Designing a minibinder against an Immunity protein 30 domain-containing protein

The target was an Immunity protein 30 domain-containing protein from Thermoactinomycetaceae.

Target sequence: MNCLYSRLKRLLEITESEEYDIDSRNYPLLEKKCEAMIGEIRGYLETSASKDEIEDIIKSYPAIVYLLRVDLAFDLFHQAFMLGSLDKDVIIAFARFIYAYGPDWDEESKRIEEFVAENKLEEAVKIALSVKYD

Starting binder sequence: SEEEYKIFMEMKKAYKEAYKNAKSKEEKKKVYKAVEILRRYFLKAKTDEEREKVKERLIKDLKKIANGEPIPYLQ

Backbone model:
Amino acid sequence: MNCLYSRLKRLLEITESEEYDIDSRNYPLLEKKCEAMIGEIRGYLETSASKDEIEDIIKSYPAIVYLLRVDLAFDLFHQAFMLGSLDKDVIIAFARFIYAYGPDWDEESKRIEEFVAENKLEEAVKIALSVKYD
Amino acid sequence: SEEEYKIFMEMKKAYKEAYKNAKSKEEKKKVYKAVEILRRYFLKAKTDEEREKVKERLIKDLKKIANGEPIPYLQ
Repeated sequence: MNCLYSRLKRLLEITESEEYDIDSRNYPLLEKKCEAMIGEIRGYLETSASKDEIEDIIKSYPAIVYLLRVDLAFDLFHQAFMLGSLDKDVIIAFARFIYAYGPDWDEESKRIEEFVAENKLEEAVKIALSVKYD
Repeated sequence: SEEEYKIFMEMKKAYKEAYKNAKSKEEKKKVYKAVEILRRYFLKAKTDEEREKVKERLIKDLKKIANGEPIPYLQ
């Protein structure tokens, strides 16, 4: 069982629910609950999650990074890279993710994909780690 | 779909403009947060009409942020 995925799934059950609505009076309460859950997930990422757990999620369910809060999605990718991931699918997923969500990362996305095409995976990851969210 | 992609890219264009024009770190943070929140609604949308409404809401809310107007879900 992938313990990281189970934790992410519980978060998504809230954020994909109809009750999670920015026009609802319940939104501030649900957002506080999500903040607490994200804090716990970060703790698991930093102390316990393996490279393989993170890679498996991103490769098996690549849409998940677009459903998560952007800072948490960054944490997933960056933790995988800091744990030594050089997986092409994970690196490309990151490049596409920063292109979609960043205001200023189009060039970094392009360079990452170029390095992957050249099979220079360590260089691609070096760029990926240089892209910071807040 | 082609229409879904077009709407997404229009949202990205609005985002880039609002970020470029932001006057402070606090305003940039509000821009980031609004985009993050409303993209979830874009991804949940089941029709292109719904996606278009999300884009229109984003553009409206980015203008409010630029004018210093409060946004309820950013409070």

All structures and binding effects described here were computed, not measured.

As a variant of the starting design, which served as the first template, K33I/L43R was predicted to be a weaker binder. On the binder's second helix, K33 had sat near the like-charged target R69, and L43 had rested against target Y66. The variant could not be placed reliably, but putting a charge at a hydrophobic contact may have outweighed any relief from repulsion.

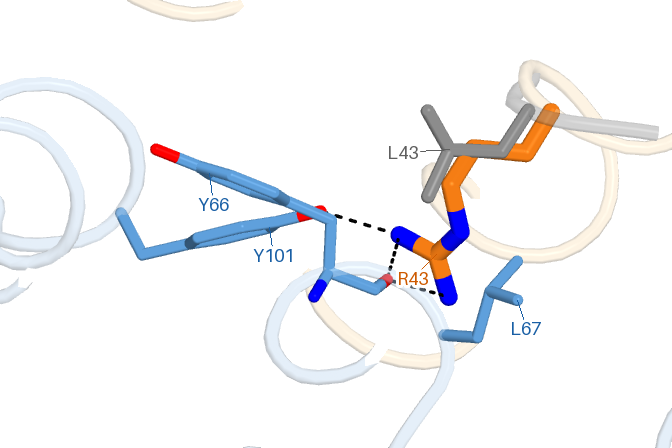
Binder swap L43→R, with the old side chain in gray, the new one in orange, and target Y66, L67 and Y101 in blue. Dashes in these pictures mark polar contacts in a single prediction; the description keeps to bonds found in a majority of the models.

Y41→Q yielded a binder expected to grip the target about as firmly as the template. On the second helix, glutamine kept tyrosine's contact and backbone hydrogen bond with target I22. It lost the bond to the target Y20 backbone, but binder K44 picked one up there, perhaps compensating. The swap was not kept.

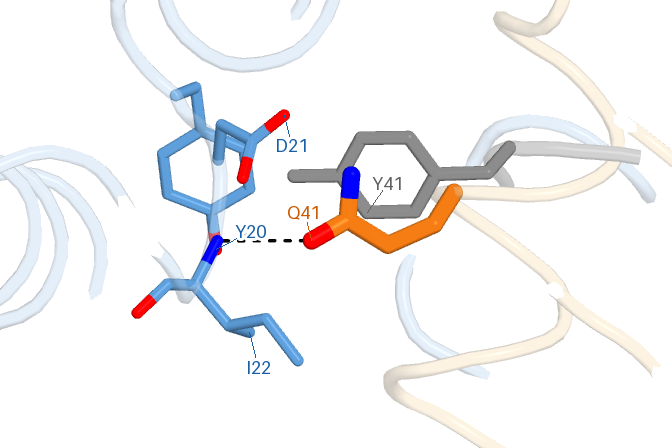
Binder swap Y41→Q beside target Y20, D21 and I22.

Carrying R39L/Y41E, the binder was predicted to be little different from the template, which stayed. Leucine, also on the second helix, gave up arginine's hydrogen bonds to the backbone of target A100 and Y101 but still lay against Y101. Glutamate only grazed target I22. Those arginine bonds therefore looked dispensable.

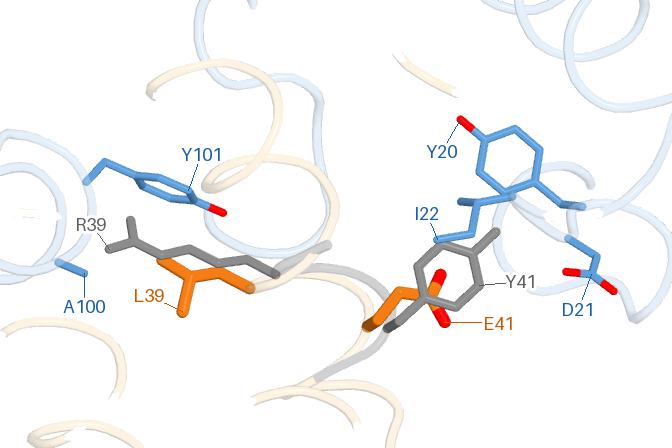
Binder swaps R39L/Y41E with target Y20, I22, A100 and Y101.

Y32→K was computed to be neutral for binding and was not adopted. This second-helix position kept touching target Y133 and traded contact with target P103 for a salt bridge to target D134, apparently an even exchange.

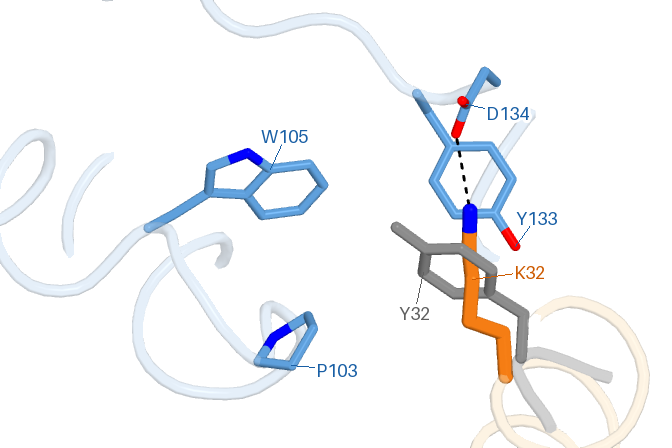
Binder swap Y32→K among target P103, Y133 and D134.

Y19W/Y32K/R39L rendered the binder more potent in the predictions, and became the template. On the first helix, tryptophan took over tyrosine's place against target P103, a favorable pairing of aromatic ring and proline. Binder K32 formed a salt bridge and a backbone hydrogen bond with target D134, while L39 nestled against target A100 and Y101. No single swap could claim the gain.

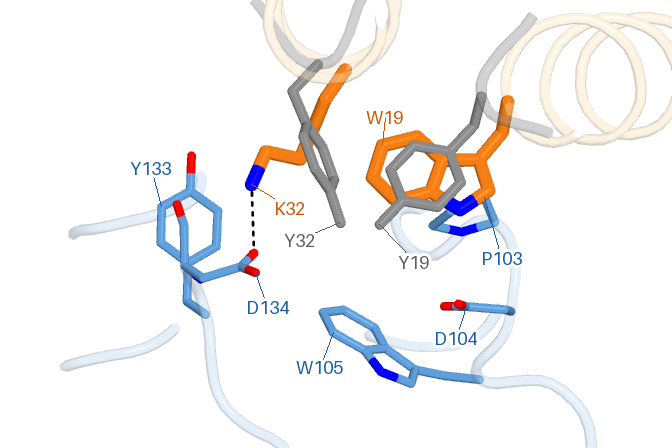
Binder swaps Y19W/Y32K with target P103, Y133 and D134.

As a variant of this template, W19→Y was modelled as a similarly effective binder. Either ring lay against target P103, suggesting that the preceding gain had not depended much on tryptophan. The template retained W19.

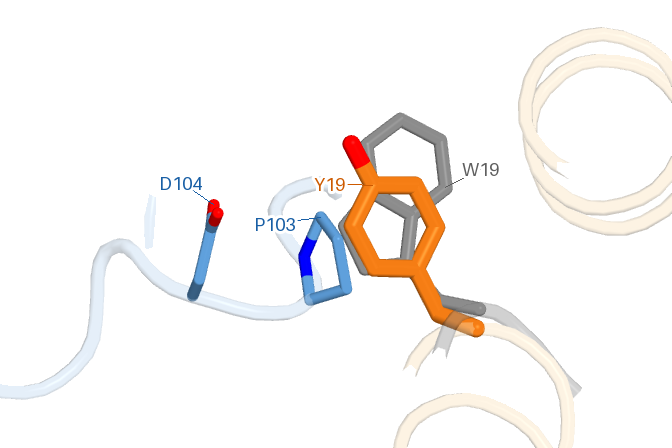
Binder swap W19→Y beside target P103 and D104.

W19L/K44E yielded a binder predicted to hold the target far less firmly. Binder W19 had touched target P103, and K44, on the second helix, had touched target L67. With no trustworthy model of the variant, the cause was uncertain, though reversing a charge near acidic target residues such as E16 was a plausible cost.

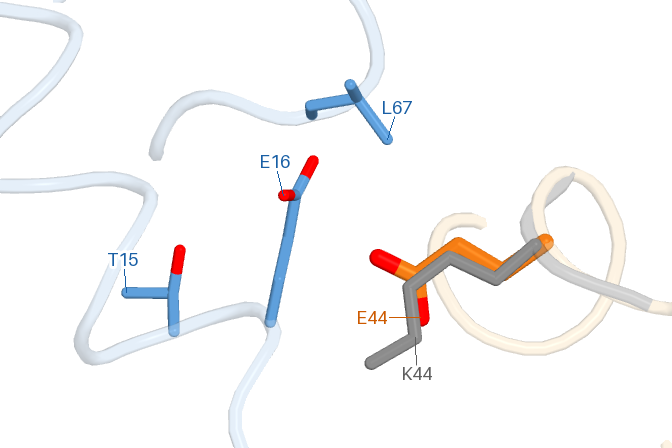
Binder swap K44→E near target T15, E16 and L67.

Carrying E36W/Y41F/R57F, the binder was expected to be far weaker than the template. Binder E36 had hydrogen-bonded to target Y133, Y41 to the backbone of target Y20 and I22, and third-helix R57 had paired with target D23. No dependable complex emerged, but replacing these polar groups with largely nonpolar rings probably sacrificed those interactions.

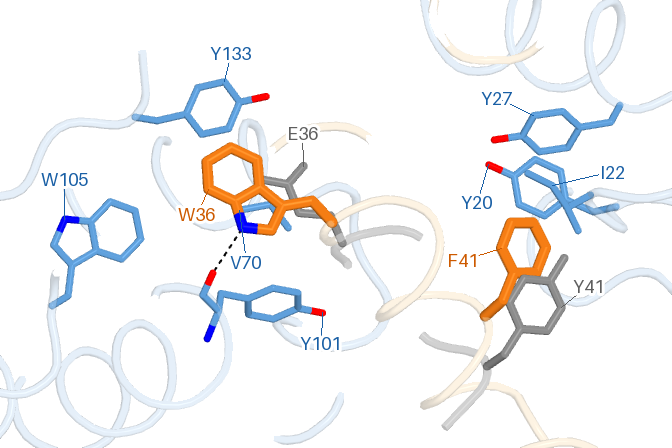
Binder swaps E36W/Y41F with target Y20, I22, V70 and Y133.

M9E/Y41Q was a predicted gain for binding and became the template. On the first helix, methionine had scarcely reached target Y99, whereas glutamate hydrogen-bonded to it. Binder Q41 bonded to target D21 and the I22 backbone, and binder K44 gained bonds to the backbone of target S17 and Y20. The earlier neutral result for Y41→Q pointed toward E9, but the template had changed since, leaving the credit unresolved.

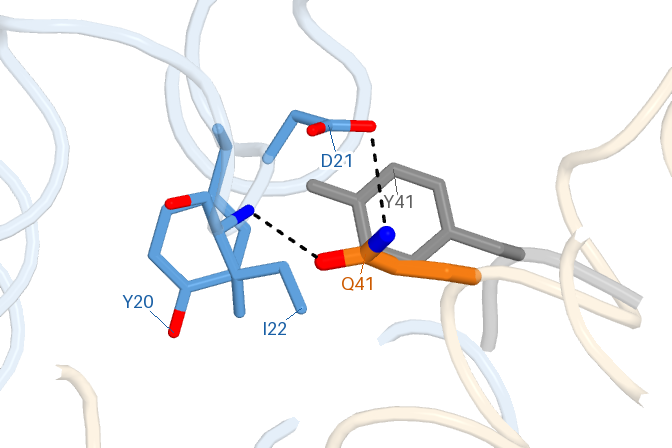
Binder swap Y41→Q alongside target Y20, D21 and I22.

K12S/Y15F made the binder far less potent, as computed. On the first helix, K12 had bonded to the backbone of target Y99 and G102 and formed a salt bridge with target D106, while the short serine made no lasting contact. Phenylalanine stayed against target Y101 and P103 but, lacking a hydroxyl, lost the bond to the Y101 backbone. Either loss could have mattered.

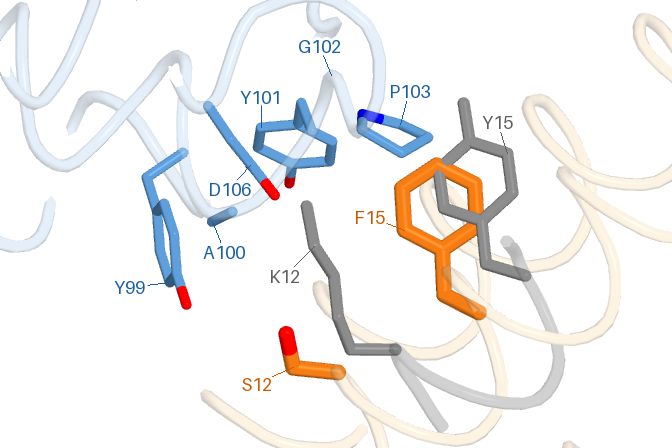
Binder swaps K12S/Y15F with target Y99, Y101, G102, P103 and D106.

As a variant of the template, R40→W was predicted to be a far weaker binder. This second-helix arginine had hydrogen-bonded to target Y20 and lain along Y20 and L67. Tryptophan touched target T15, Y20 and R69 and bonded to the L67 backbone, but the Y20 bond vanished, as did that between binder Q41 and target D21. A rigid ring seemed a poor substitute for a flexible, charged chain.

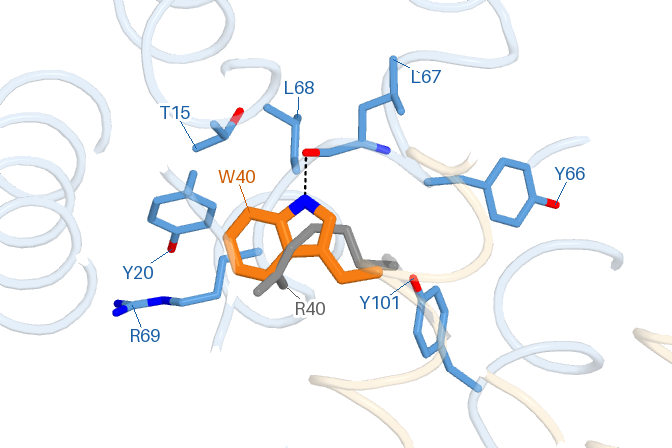
Binder swap R40→W among target T15, Y20, L67 and R69.

E9I/K12S yielded a binder expected to grip less firmly than the template. Neither new side chain engaged the target consistently, so their links to target Y99, G102 and D106 disappeared. Suspicion again fell on the loss of binder K12, although this step did not isolate it.

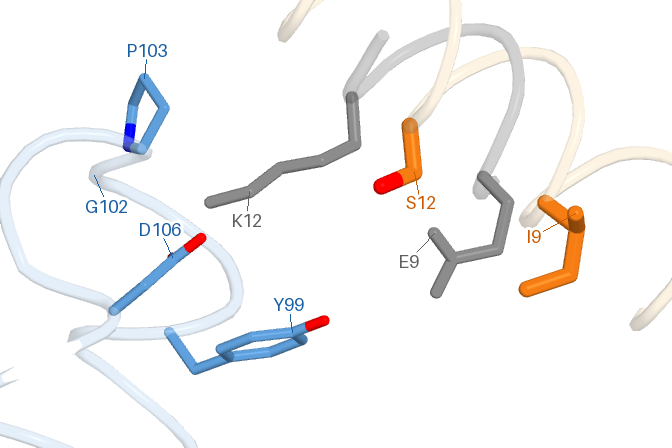
Binder swaps E9I/K12S near target Y99, G102 and D106.

Carrying K16Y/R40N, the binder was modelled as much weaker. On the first helix, tyrosine replaced a salt bridge to target D106 with a contact to target P103. Asparagine bonded to the target L67 backbone but no longer reached Y20. Both swaps removed positive charge facing an acidic target, which may have contributed.

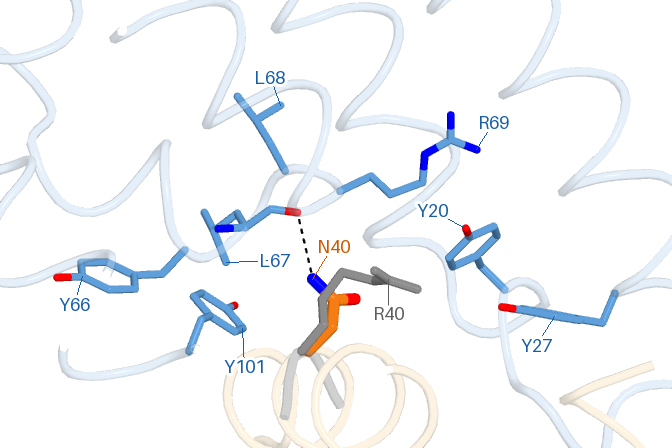
Binder swap R40→N with target Y20, Y27 and L67.

Y15W/R40W/K44T was a large computed loss for binding. Binder W15 kept its neighbors but lost the hydrogen bond to target Y101, and T44 merely touched target T15 where lysine had bonded to the backbone of T15, S17 and Y20. Binder W40 reached as far as target L11, C34 and I38, yet this broader contact apparently could not repay the lost polar bonds.

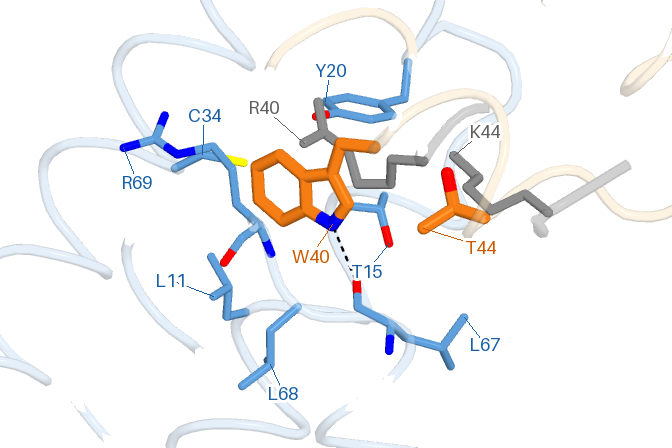
Binder swaps R40W/K44T among target L11, T15, Y20 and C34.

K12I/K32R/R57W left the binder far less potent in the predictions. Isoleucine could not reproduce binder K12's salt bridge with target D106, nor tryptophan R57's with target D23, while the swap beside target Y133 preserved its charge. The bound arrangement was too uncertain to confirm this explanation.

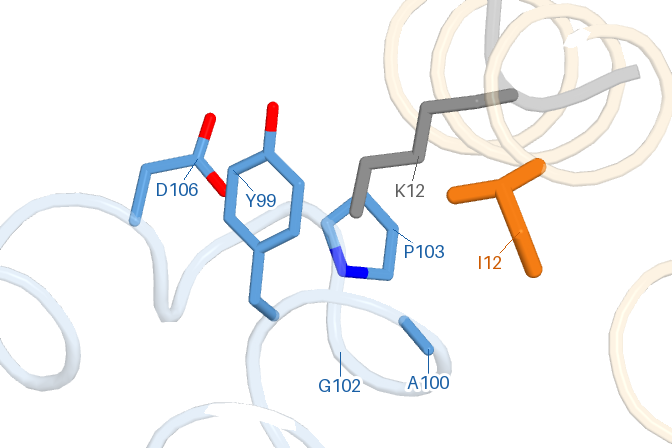
Binder swap K12→I near target Y99, G102 and D106.

As a variant of the template, L43→V was predicted to be a stronger binder, and it was carried forward. Leucine had touched target Y66, whereas valine met both Y66 and L67, and binder K44 gained contact with target T15. The smaller hydrophobic side chain may have let the second helix sit more snugly.

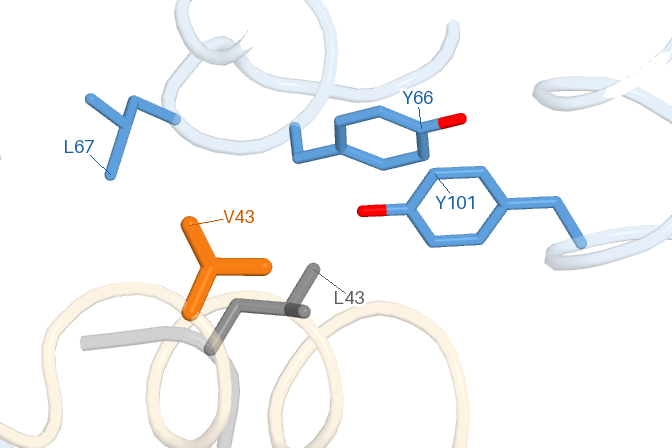
Binder swap L43→V beside target Y66, L67 and Y101.

I71→V yielded a binder expected to hold on about as firmly as the new template, and was not kept. Neither side chain at this binder loop position made sustained contact with the target, which probably explained the indifference.

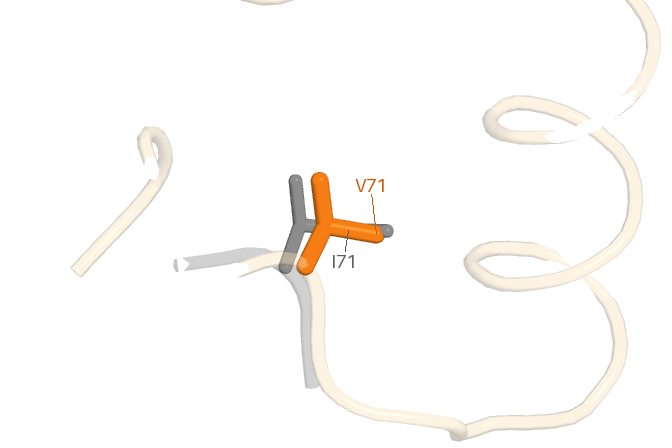
Binder swap I71→V, with no target residue close enough to be drawn.

Carrying L39→V, the binder was predicted to be weaker than the template. Both side chains touched target Y101, so the contacts did not explain the result. Valine's shorter reach or lower helix preference might have been responsible, although the same swap had helped at binder position 43.

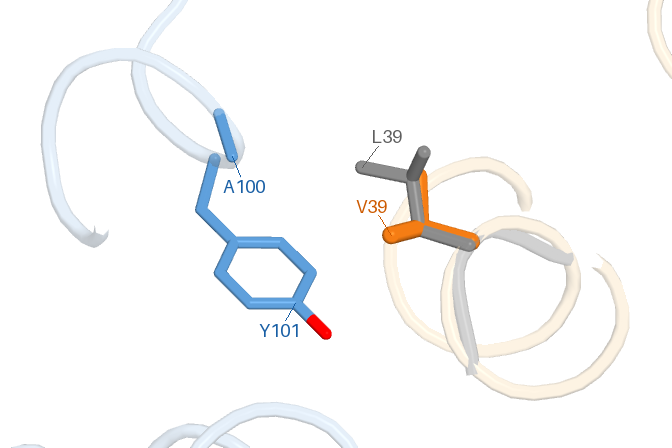
Binder swap L39→V beside target A100 and Y101.

W19I/Q41M/R57Y was a large predicted loss for binding. Isoleucine still met target P103, but methionine and tyrosine made no stable contact where binder Q41 and R57 had held target D21, I22 and D23. Releasing that loop was a likely cost, though binder K32 and E36 also lost interactions with target Y133.

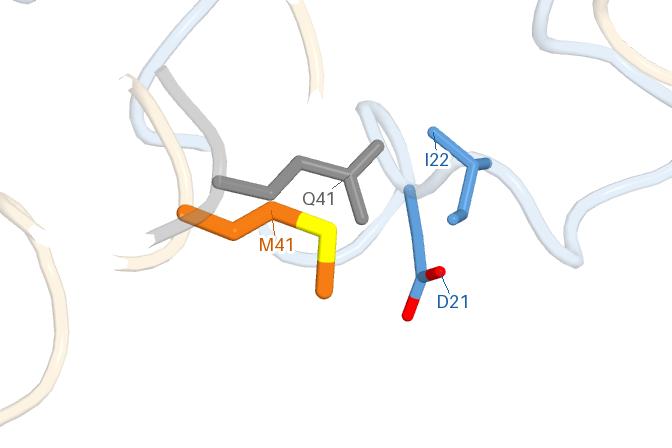
Binder swap Q41→M near target D21 and I22.

The best design was the template established by L43→V. It carried M9E/Y19W/Y32K/R39L/Y41Q/L43V and was predicted to bind far better than the start, with a confidently modelled interface.

Final binder sequence: SEEEYKIFEEMKKAYKEAWKNAKSKEEKKKVKKAVEILLRQFVKAKTDEEREKVKERLIKDLKKIANGEPIPYLQ

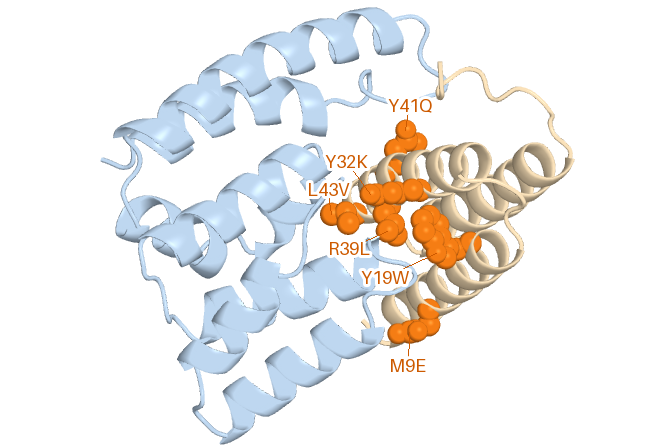
The whole final complex, with the target in pale blue, the binder in pale orange, and side chains that differ from the start as orange spheres.

On the binder's first helix, the predictions favored side chains that could hold the target stretch from Y99 to D106. Lysines at 12 and 16 paired with target D106, K12 and Y15 bonded to the target backbone, and E9 bonded to target Y99. Tyrosine or tryptophan at 19 covered target P103. Most of this evidence came from combined swaps.

On the second helix, they favored arginine at 40 for target Y20, leucine over valine at 39 for target Y101, and valine over leucine at 43 for target Y66 and L67. Binder K32 and E36 met target Y133. The target segment from T15 to D23 was best served by a hydrogen-bonding side chain such as glutamine at binder position 41, lysine at 44 and arginine at 57.

The predictions disfavored tryptophan at binder position 40, and combinations that stripped the positive charge from 12, 40, 44 or 57. Overall, they preferred long polar side chains around closely fitted hydrophobic contacts to added bulk.